Designing a minibinder against a DUF86 domain-containing protein from Bacteroidales

Target sequence (possibly one domain of the protein): MREEIRNVGRLEHMLQAINVLLEYRDKYSETDIKNDPILFFGFAKHIEIIGEAAYKLTLEYKAQHKEAPWAPIEKMRHILVHGYYKIDKDSVMQVLKEDIEPLKPIIQKLFDEELEKHKDEI

Starting binder: MEKRDDEERFEELAELYDELLEELKELGDDPSEEYVEIREELLEVLFEIRELAKDDEEGKDVYARLVFELFANFDSRETFYFLETVAERRKKQ

Predicted starting complex, target first:
Amino acid sequence: MREEIRNVGRLEHMLQAINVLLEYRDKYSETDIKNDPILFFGFAKHIEIIGEAAYKLTLEYKAQHKEAPWAPIEKMRHILVHGYYKIDKDSVMQVLKEDIEPLKPIIQKLFDEELEKHKDEI
Amino acid sequence: MEKRDDEERFEELAELYDELLEELKELGDDPSEEYVEIREELLEVLFEIRELAKDDEEGKDVYARLVFELFANFDSRETFYFLETVAERRKKQ
Repeated sequence: MREEIRNVGRLEHMLQAINVLLEYRDKYSETDIKNDPILFFGFAKHIEIIGEAAYKLTLEYKAQHKEAPWAPIEKMRHILVHGYYKIDKDSVMQVLKEDIEPLKPIIQKLFDEELEKHKDEI
Repeated sequence: MEKRDDEERFEELAELYDELLEELKELGDDPSEEYVEIREELLEVLFEIRELAKDDEEGKDVYARLVFELFANFDSRETFYFLETVAERRKKQ
């Protein structure tokens, strides 16, 4: 039971990071984001957080919920792994522009369902 | 003369940044009043480094590496705090 409750929190972390990315993405131009290290690495870190939270979901949970593209999401945890000099800014911007928004309805639904299943234990 | 003074200040700030970052890492996950004060000082140091670096390509690269290191060491809560602080300061500028 405690392990399943942890999945609720991990889904919540994914959703929080998704919402931050979508809100702040629209406040700045692509040029602004690429040229301001606080914006760029802040966005890249939030993408990494989405992937890390998905990686930490239990294997059983992910097997039961194949409607989410878990493997591509988990790869997001590697967005900073190659180090400062090897980060491909255009690849990060492509993820931000195209890959985050489709996740929101999927992760929102999963979070709402898991929260309801476990609300008496939270 | 002016370039030399900026280089000395830049080096002082980079050293202070490293010290403050290590202090934050040692204080751990539960932000105390001390943690919050050091975090605020770290951000002030970063913004001063940014200002000194704005016209110098080598300085800009150092600033960007320090910011990368910052986000590499913190989780979602601190990362959001730093992004929100940048947004607030851009409105004031």

All structures and effects on binding described here are computer predictions, not measurements.

1. Problem: In the starting binder, our first parent, Ala64 on helix 3 rests against the target's Pro37 and Tyr84. What does Ala64Tyr do? Solution: Predicted affinity is lower, so the parent stays. The tyrosine keeps both contacts, reaches target Phe41 and hydrogen-bonds to target Lys89. However, binder Arg65 loses its hold on target Tyr85, and binder Thr79 leaves target Gly42. The bulky ring probably disturbs the fit around it.

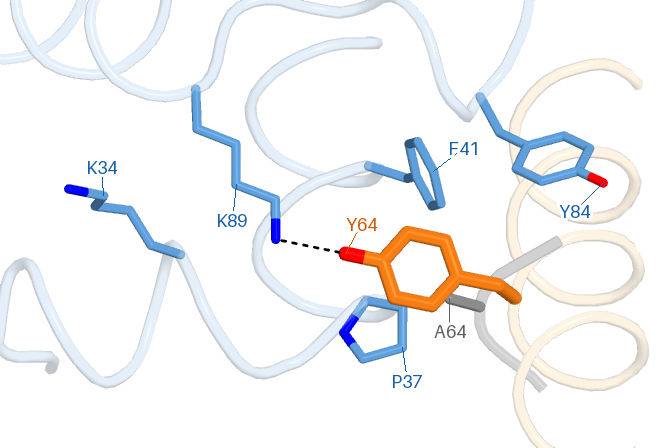
Ala64Tyr near target Pro37, Phe41, Tyr84 and Lys89, with the old side chain gray, the new one orange and target residues blue. Here and below, any dashes link polar atoms that lie close in one sampled model; the discussion ignores those that don't recur across predictions.

2. Problem: Binder Phe68, on helix 3, nestles among the target's Phe41, Leu80, Gly83, Tyr84 and Ile87. How does Phe68Ala fare? Solution: It underperforms in silico and is dropped. Alanine touches only Phe41, and binder Arg65 no longer packs against target Tyr85. A methyl group presumably leaves most of this hydrophobic pocket empty.

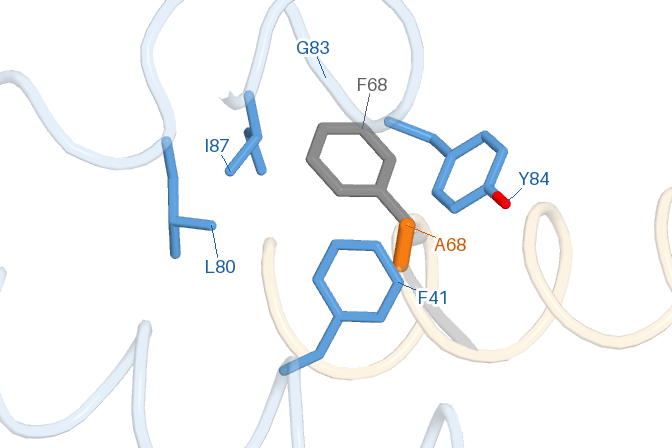
Phe68Ala among target Phe41, Leu80, Gly83, Tyr84 and Ile87.

3. Problem: Binder Arg65, on helix 3, lies against target Tyr84 and Tyr85 and hydrogen-bonds to the latter. What follows from reversing its charge with Arg65Glu? Solution: Predicted affinity is about the same, and the parent is kept. Glutamate makes the same contacts, hydrogen bond included, though binder Asp61 stops packing against Tyr84. The sign of the charge seems to matter little beside these neutral tyrosines.

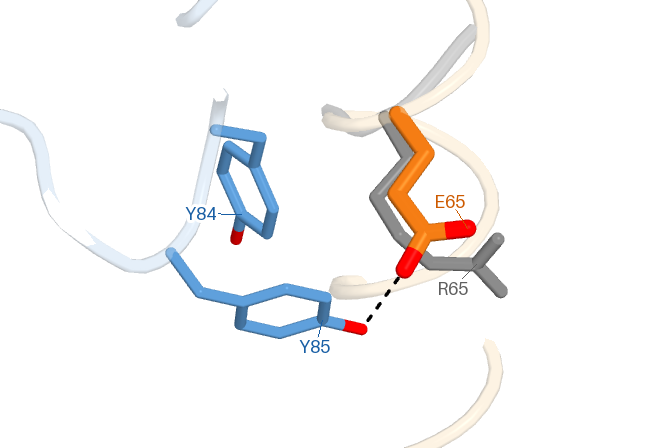
Arg65Glu beside target Tyr84 and Tyr85.

4. Problem: Binder Ala64 touches target Pro37 and Tyr84. What happens with the larger aliphatic side chain of Ala64Leu? Solution: The change is expected to reduce affinity and is set aside. Leucine finds no new partners. Binder Thr79 gains a hydrogen bond to target His46, but binder Arg65 and Phe68 lose target Tyr85 and Ile87, respectively. Taken with the tyrosine design, this suggests that helix 3 sits best with a small residue here.

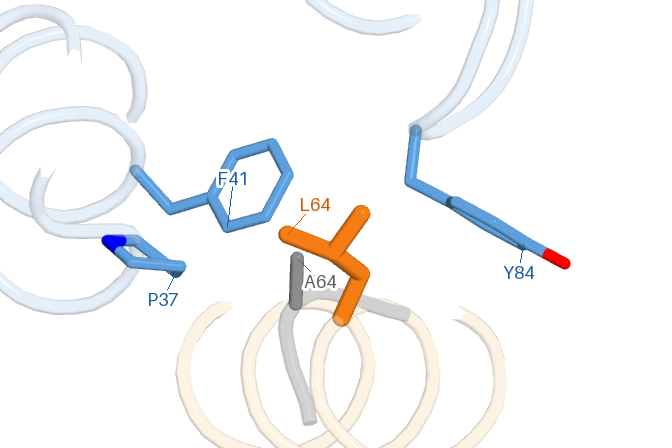
Ala64Leu near target Pro37, Phe41 and Tyr84.

5. Problem: On binder helix 4, Val86 contacts target Ile38 and Leu39. What is the effect of Val86Leu? Solution: The predicted effect is positive, and this design becomes the parent. Leucine touches only Ile38. Binder Thr79 trades target Gly42 for Ile49, and binder Arg90 meets target Asp36. Lost are the salt bridge from binder Arg50 to Asp36 and the backbone hydrogen bond between binder Phe71 and target Lys45. These shifts do not clearly explain the gain, though leucine's greater preference for helices may contribute.

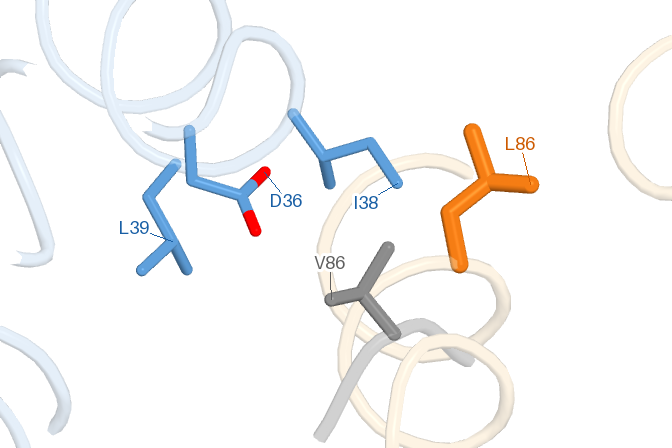
Val86Leu near target Asp36, Ile38 and Leu39.

6. Problem: In the parent, Thr79 on helix 4 sits against target Lys45, His46 and Ile49. How does Thr79His compare? Solution: It underperforms badly in silico, so threonine stays. The complex cannot be modelled with confidence, leaving no new contacts to interpret. Possibly the imidazole ring is too large for a spot that suits compact threonine.

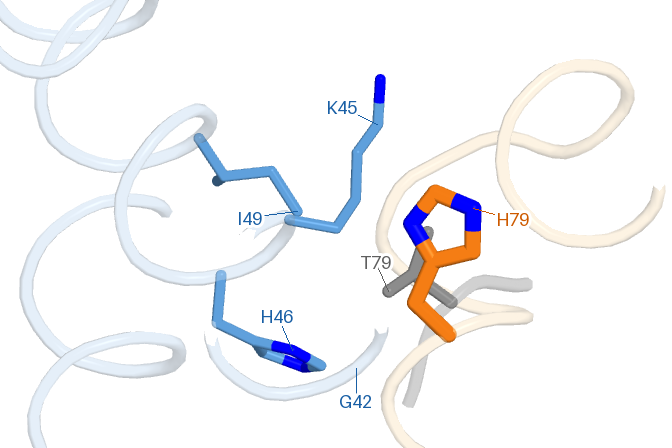
Thr79His near target Gly42, Lys45, His46 and Ile49.

7. Problem: Binder Phe68 still contacts target Phe41, Leu80, Gly83, Tyr84 and Ile87. What does the polar replacement Phe68Asn do? Solution: Predicted affinity is far lower, and the change is discarded. No reliable binding arrangement emerges. Burying an amide among mostly nonpolar groups would cost its hydrogen bonds to water, which probably compounds the loss of the ring.

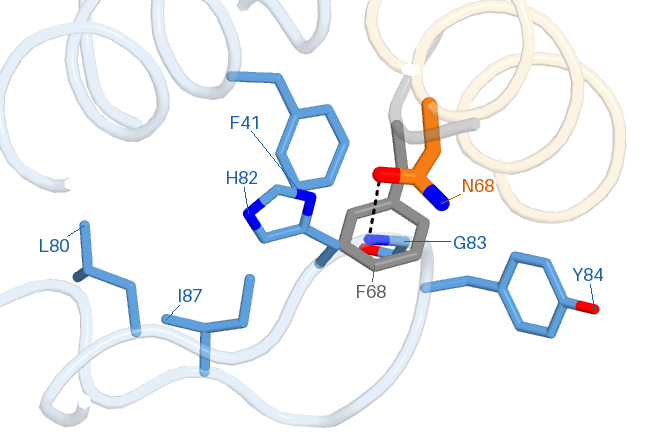
Phe68Asn near target Phe41, Leu80, Gly83, Tyr84 and Ile87.

8. Problem: Binder Ser76, on helix 4, touches only target Ile49. What comes of Ser76Gln? Solution: This change is expected to enhance affinity, and it joins Val86Leu in the new parent. Glutamine keeps the Ile49 contact, lies against target His13 and hydrogen-bonds to that residue's backbone. Its extra length apparently carries a polar group to a partner that serine cannot reach, with no contacts lost elsewhere.

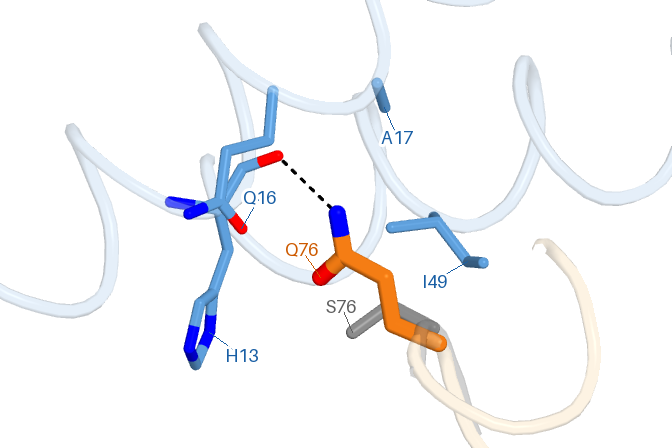
Ser76Gln near target His13, Gln16, Ala17 and Ile49.

9. Problem: The ring of binder Phe68 lies among target Phe41, Leu80, Gly83, Tyr84 and Ile87. What if Phe68Gly removes the side chain altogether? Solution: The predicted effect is strongly negative, and the parent stands. Glycine only grazes Phe41 and Tyr84. Binder Asp61 also loses packing and a hydrogen bond with Tyr84, and binder Phe71 leaves target Lys45. The likely causes are an empty pocket and a helix loosened by glycine.

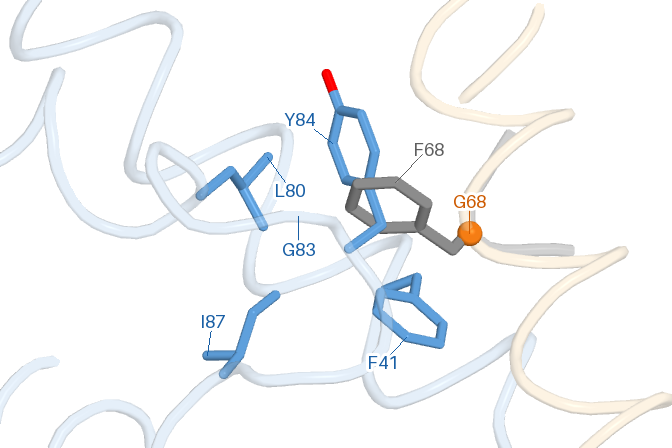
Phe68Gly among target Phe41, Leu80, Gly83, Tyr84 and Ile87.

10. Problem: Binder Leu83, on helix 4, packs against target Tyr24, Leu39, Phe43 and His46. How does its isomer do in Leu83Ile? Solution: Predicted affinity is much lower, so leucine remains. Isoleucine touches only Tyr24 and Gly42 of the target, and binder Asp61 loses its backbone hydrogen bond with target Tyr84. Branching next to the backbone probably keeps isoleucine from reaching where leucine does, despite their equal size.

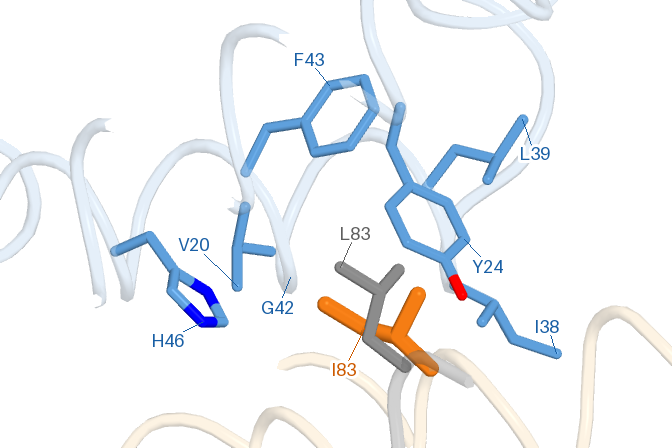
Leu83Ile near target Tyr24, Leu39, Gly42, Phe43 and His46.

11. Problem: In the current parent, Arg65 contacts only target Tyr84. What does Arg65Asn do? Solution: The design underperforms in silico and is not kept. Asparagine still touches Tyr84, while binder Asp61 gains a hydrogen bond to target Tyr85 and loses its backbone one with Tyr84. The contacts give no clear reason, but asparagine is a poorer helix former than arginine or glutamate and may unsettle helix 3.

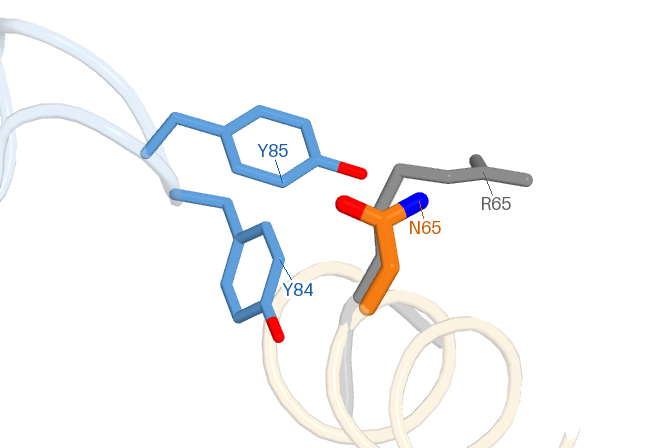
Arg65Asn beside target Tyr84 and Tyr85.

12. Problem: Binder Phe71, on helix 3, covers target Ile38, Phe41, Gly42 and Lys45. What is the result of Phe71Asp? Solution: It is expected to reduce affinity sharply, and the parent is retained. The prediction yields no dependable placement of the binder. Although Lys45 offers an opposite charge, a short carboxylate is probably a poor substitute for a ring on this largely nonpolar surface.

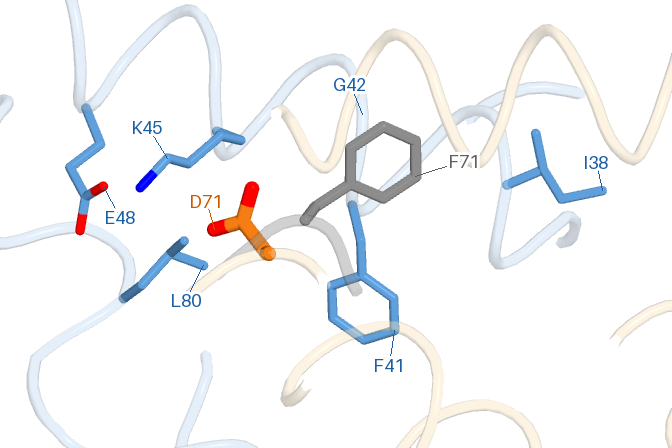
Phe71Asp, laid onto the parent's pose, near target Ile38, Phe41, Gly42 and Lys45.

13. Problem: Binder Leu83 meets target Tyr24, Leu39, Phe43 and His46. How does the aromatic replacement Leu83Tyr fare? Solution: The predicted effect is negative, though milder than with isoleucine, and leucine is kept. Tyrosine adds target Val20 and Gly42 but gives up Phe43, and binder Thr79 parts from His46. Both replacements miss Phe43, suggesting that leucine's particular shape matters more than broad coverage.

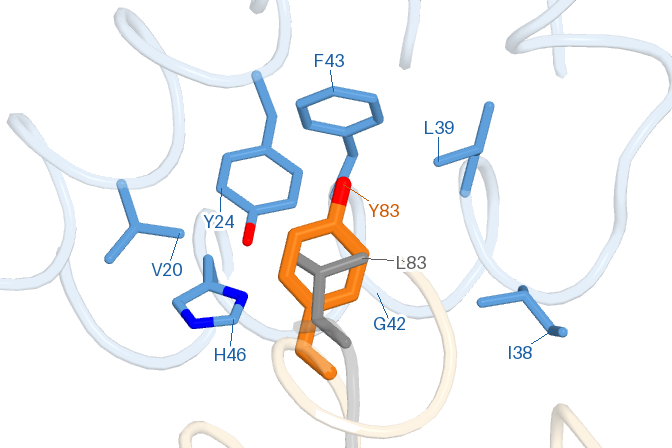
Leu83Tyr near target Val20, Tyr24, Leu39, Gly42, Phe43 and His46.

14. Problem: Binder Tyr63, on helix 3, leans on target Pro37. What does Tyr63Glu do? Solution: Predicted affinity is lower, so tyrosine stays. Glutamate still touches Pro37, and binder Arg50 regains its salt bridge to target Asp36, but binder Asp61 loses its backbone hydrogen bond with target Tyr84. Aromatic rings pack well against proline, and a flexible, charged side chain probably makes a poorer partner.

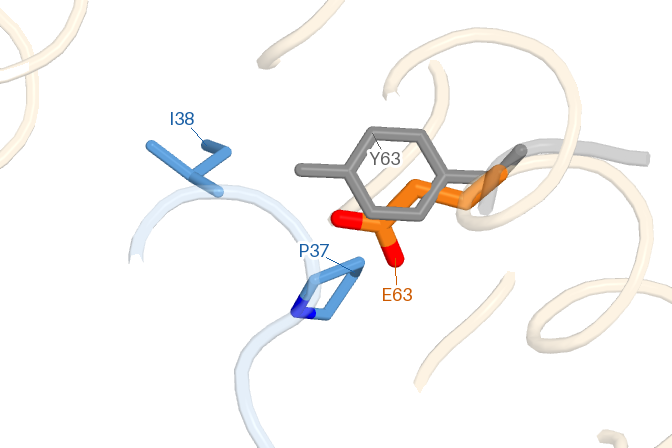
Tyr63Glu beside target Pro37 and Ile38.

15. Problem: Binder Arg65 lies against target Tyr84. What happens when Arg65Phe puts a ring there? Solution: The design performs about as well as the parent in silico and is not adopted. Phenylalanine keeps the contact, while binder Asp61 loses packing and a hydrogen bond with Tyr84. Whatever the ring contributes may be offset by that loss.

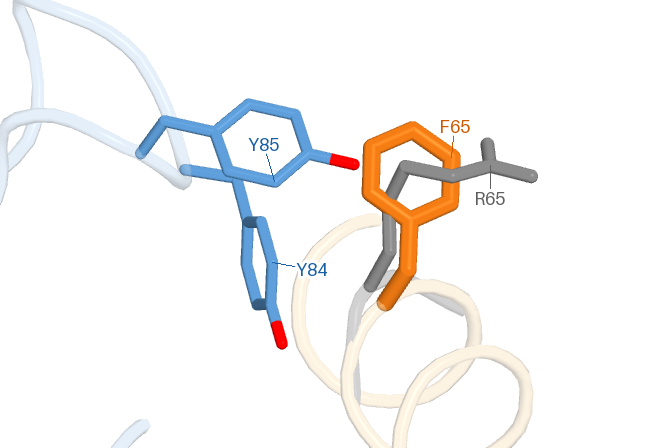
Arg65Phe beside target Tyr84 and Tyr85.

16. Problem: Binder Phe71 spans target Ile38, Phe41, Gly42 and Lys45. How does Phe71Leu, which keeps the position hydrophobic, compare? Solution: It underperforms by a wide margin in silico and is dropped. Leucine reaches only Phe41, and binder Leu83 loses target Phe43, although binder Arg90 gains a salt bridge to target Asp32. Hydrophobicity alone seems insufficient: a broad, flat ring can probably cover the surface over Gly42 as neither leucine nor aspartate can.

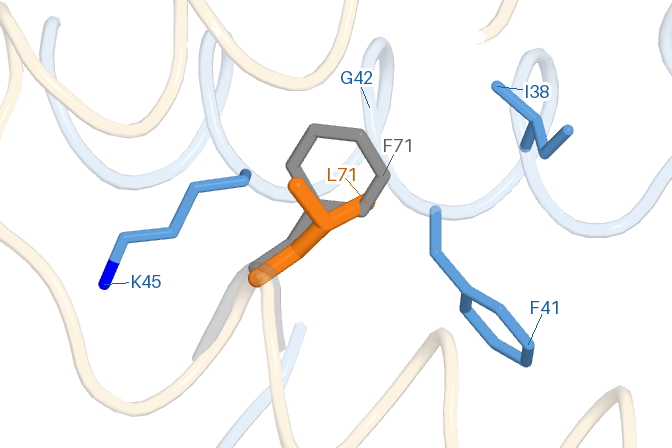
Phe71Leu near target Ile38, Phe41, Gly42 and Lys45.

17. Problem: Binder Arg65 has target Tyr84 as its sole partner. What is the effect of Arg65Leu? Solution: The predicted effect is roughly neutral, and the parent stays. Leucine touches Tyr84, and binder Asp61 again loses packing and a hydrogen bond there. The position appears to accept varied side chains, provided they sit comfortably in a helix.

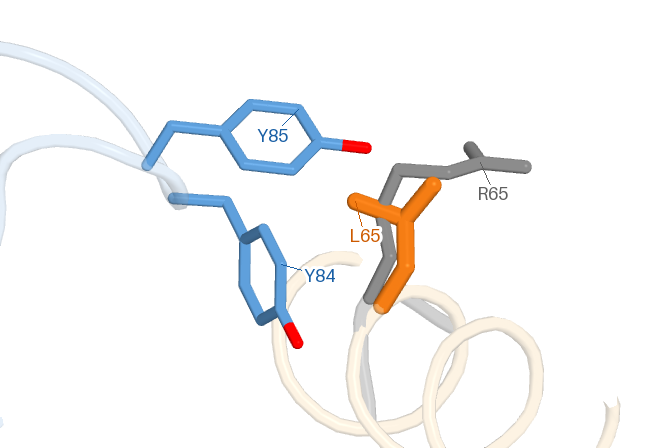
Arg65Leu beside target Tyr84 and Tyr85.

The best design carries Val86Leu and Ser76Gln. Its interface is modelled with confidence, and it far outperforms the starting binder in silico.

Final binder: MEKRDDEERFEELAELYDELLEELKELGDDPSEEYVEIREELLEVLFEIRELAKDDEEGKDVYARLVFELFANFDQRETFYFLETLAERRKKQ

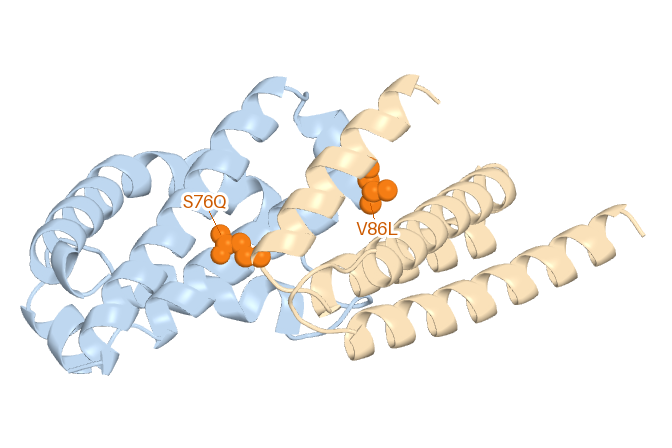
The final complex, with the target pale blue, the binder pale orange and the side chains that differ from the start shown as orange spheres.

Against this target, the predictions favor a hydrophobic core of three binder residues. Phe68 fills the pocket formed by target Phe41, Leu80, Gly83, Tyr84 and Ile87. Phe71 covers target Ile38, Phe41, Gly42 and Lys45, and Leu83 fits against target Tyr24, Leu39, Phe43 and His46. Every replacement tried at these positions lowers predicted affinity, even the hydrophobic Phe71Leu and Leu83Ile.

Around that core, they favor an aromatic residue at binder position 63 against target Pro37, small alanine at 64 and compact threonine at 79. Leucine is preferred to valine at 86, beside target Ile38, and glutamine at 76 can reach the backbone of target His13. Position 65 is tolerant, although asparagine does poorly there. Avoid added bulk at 64 and 79, small or polar residues at 68, loss of the ring at 63 or 71, and changes of shape at 83.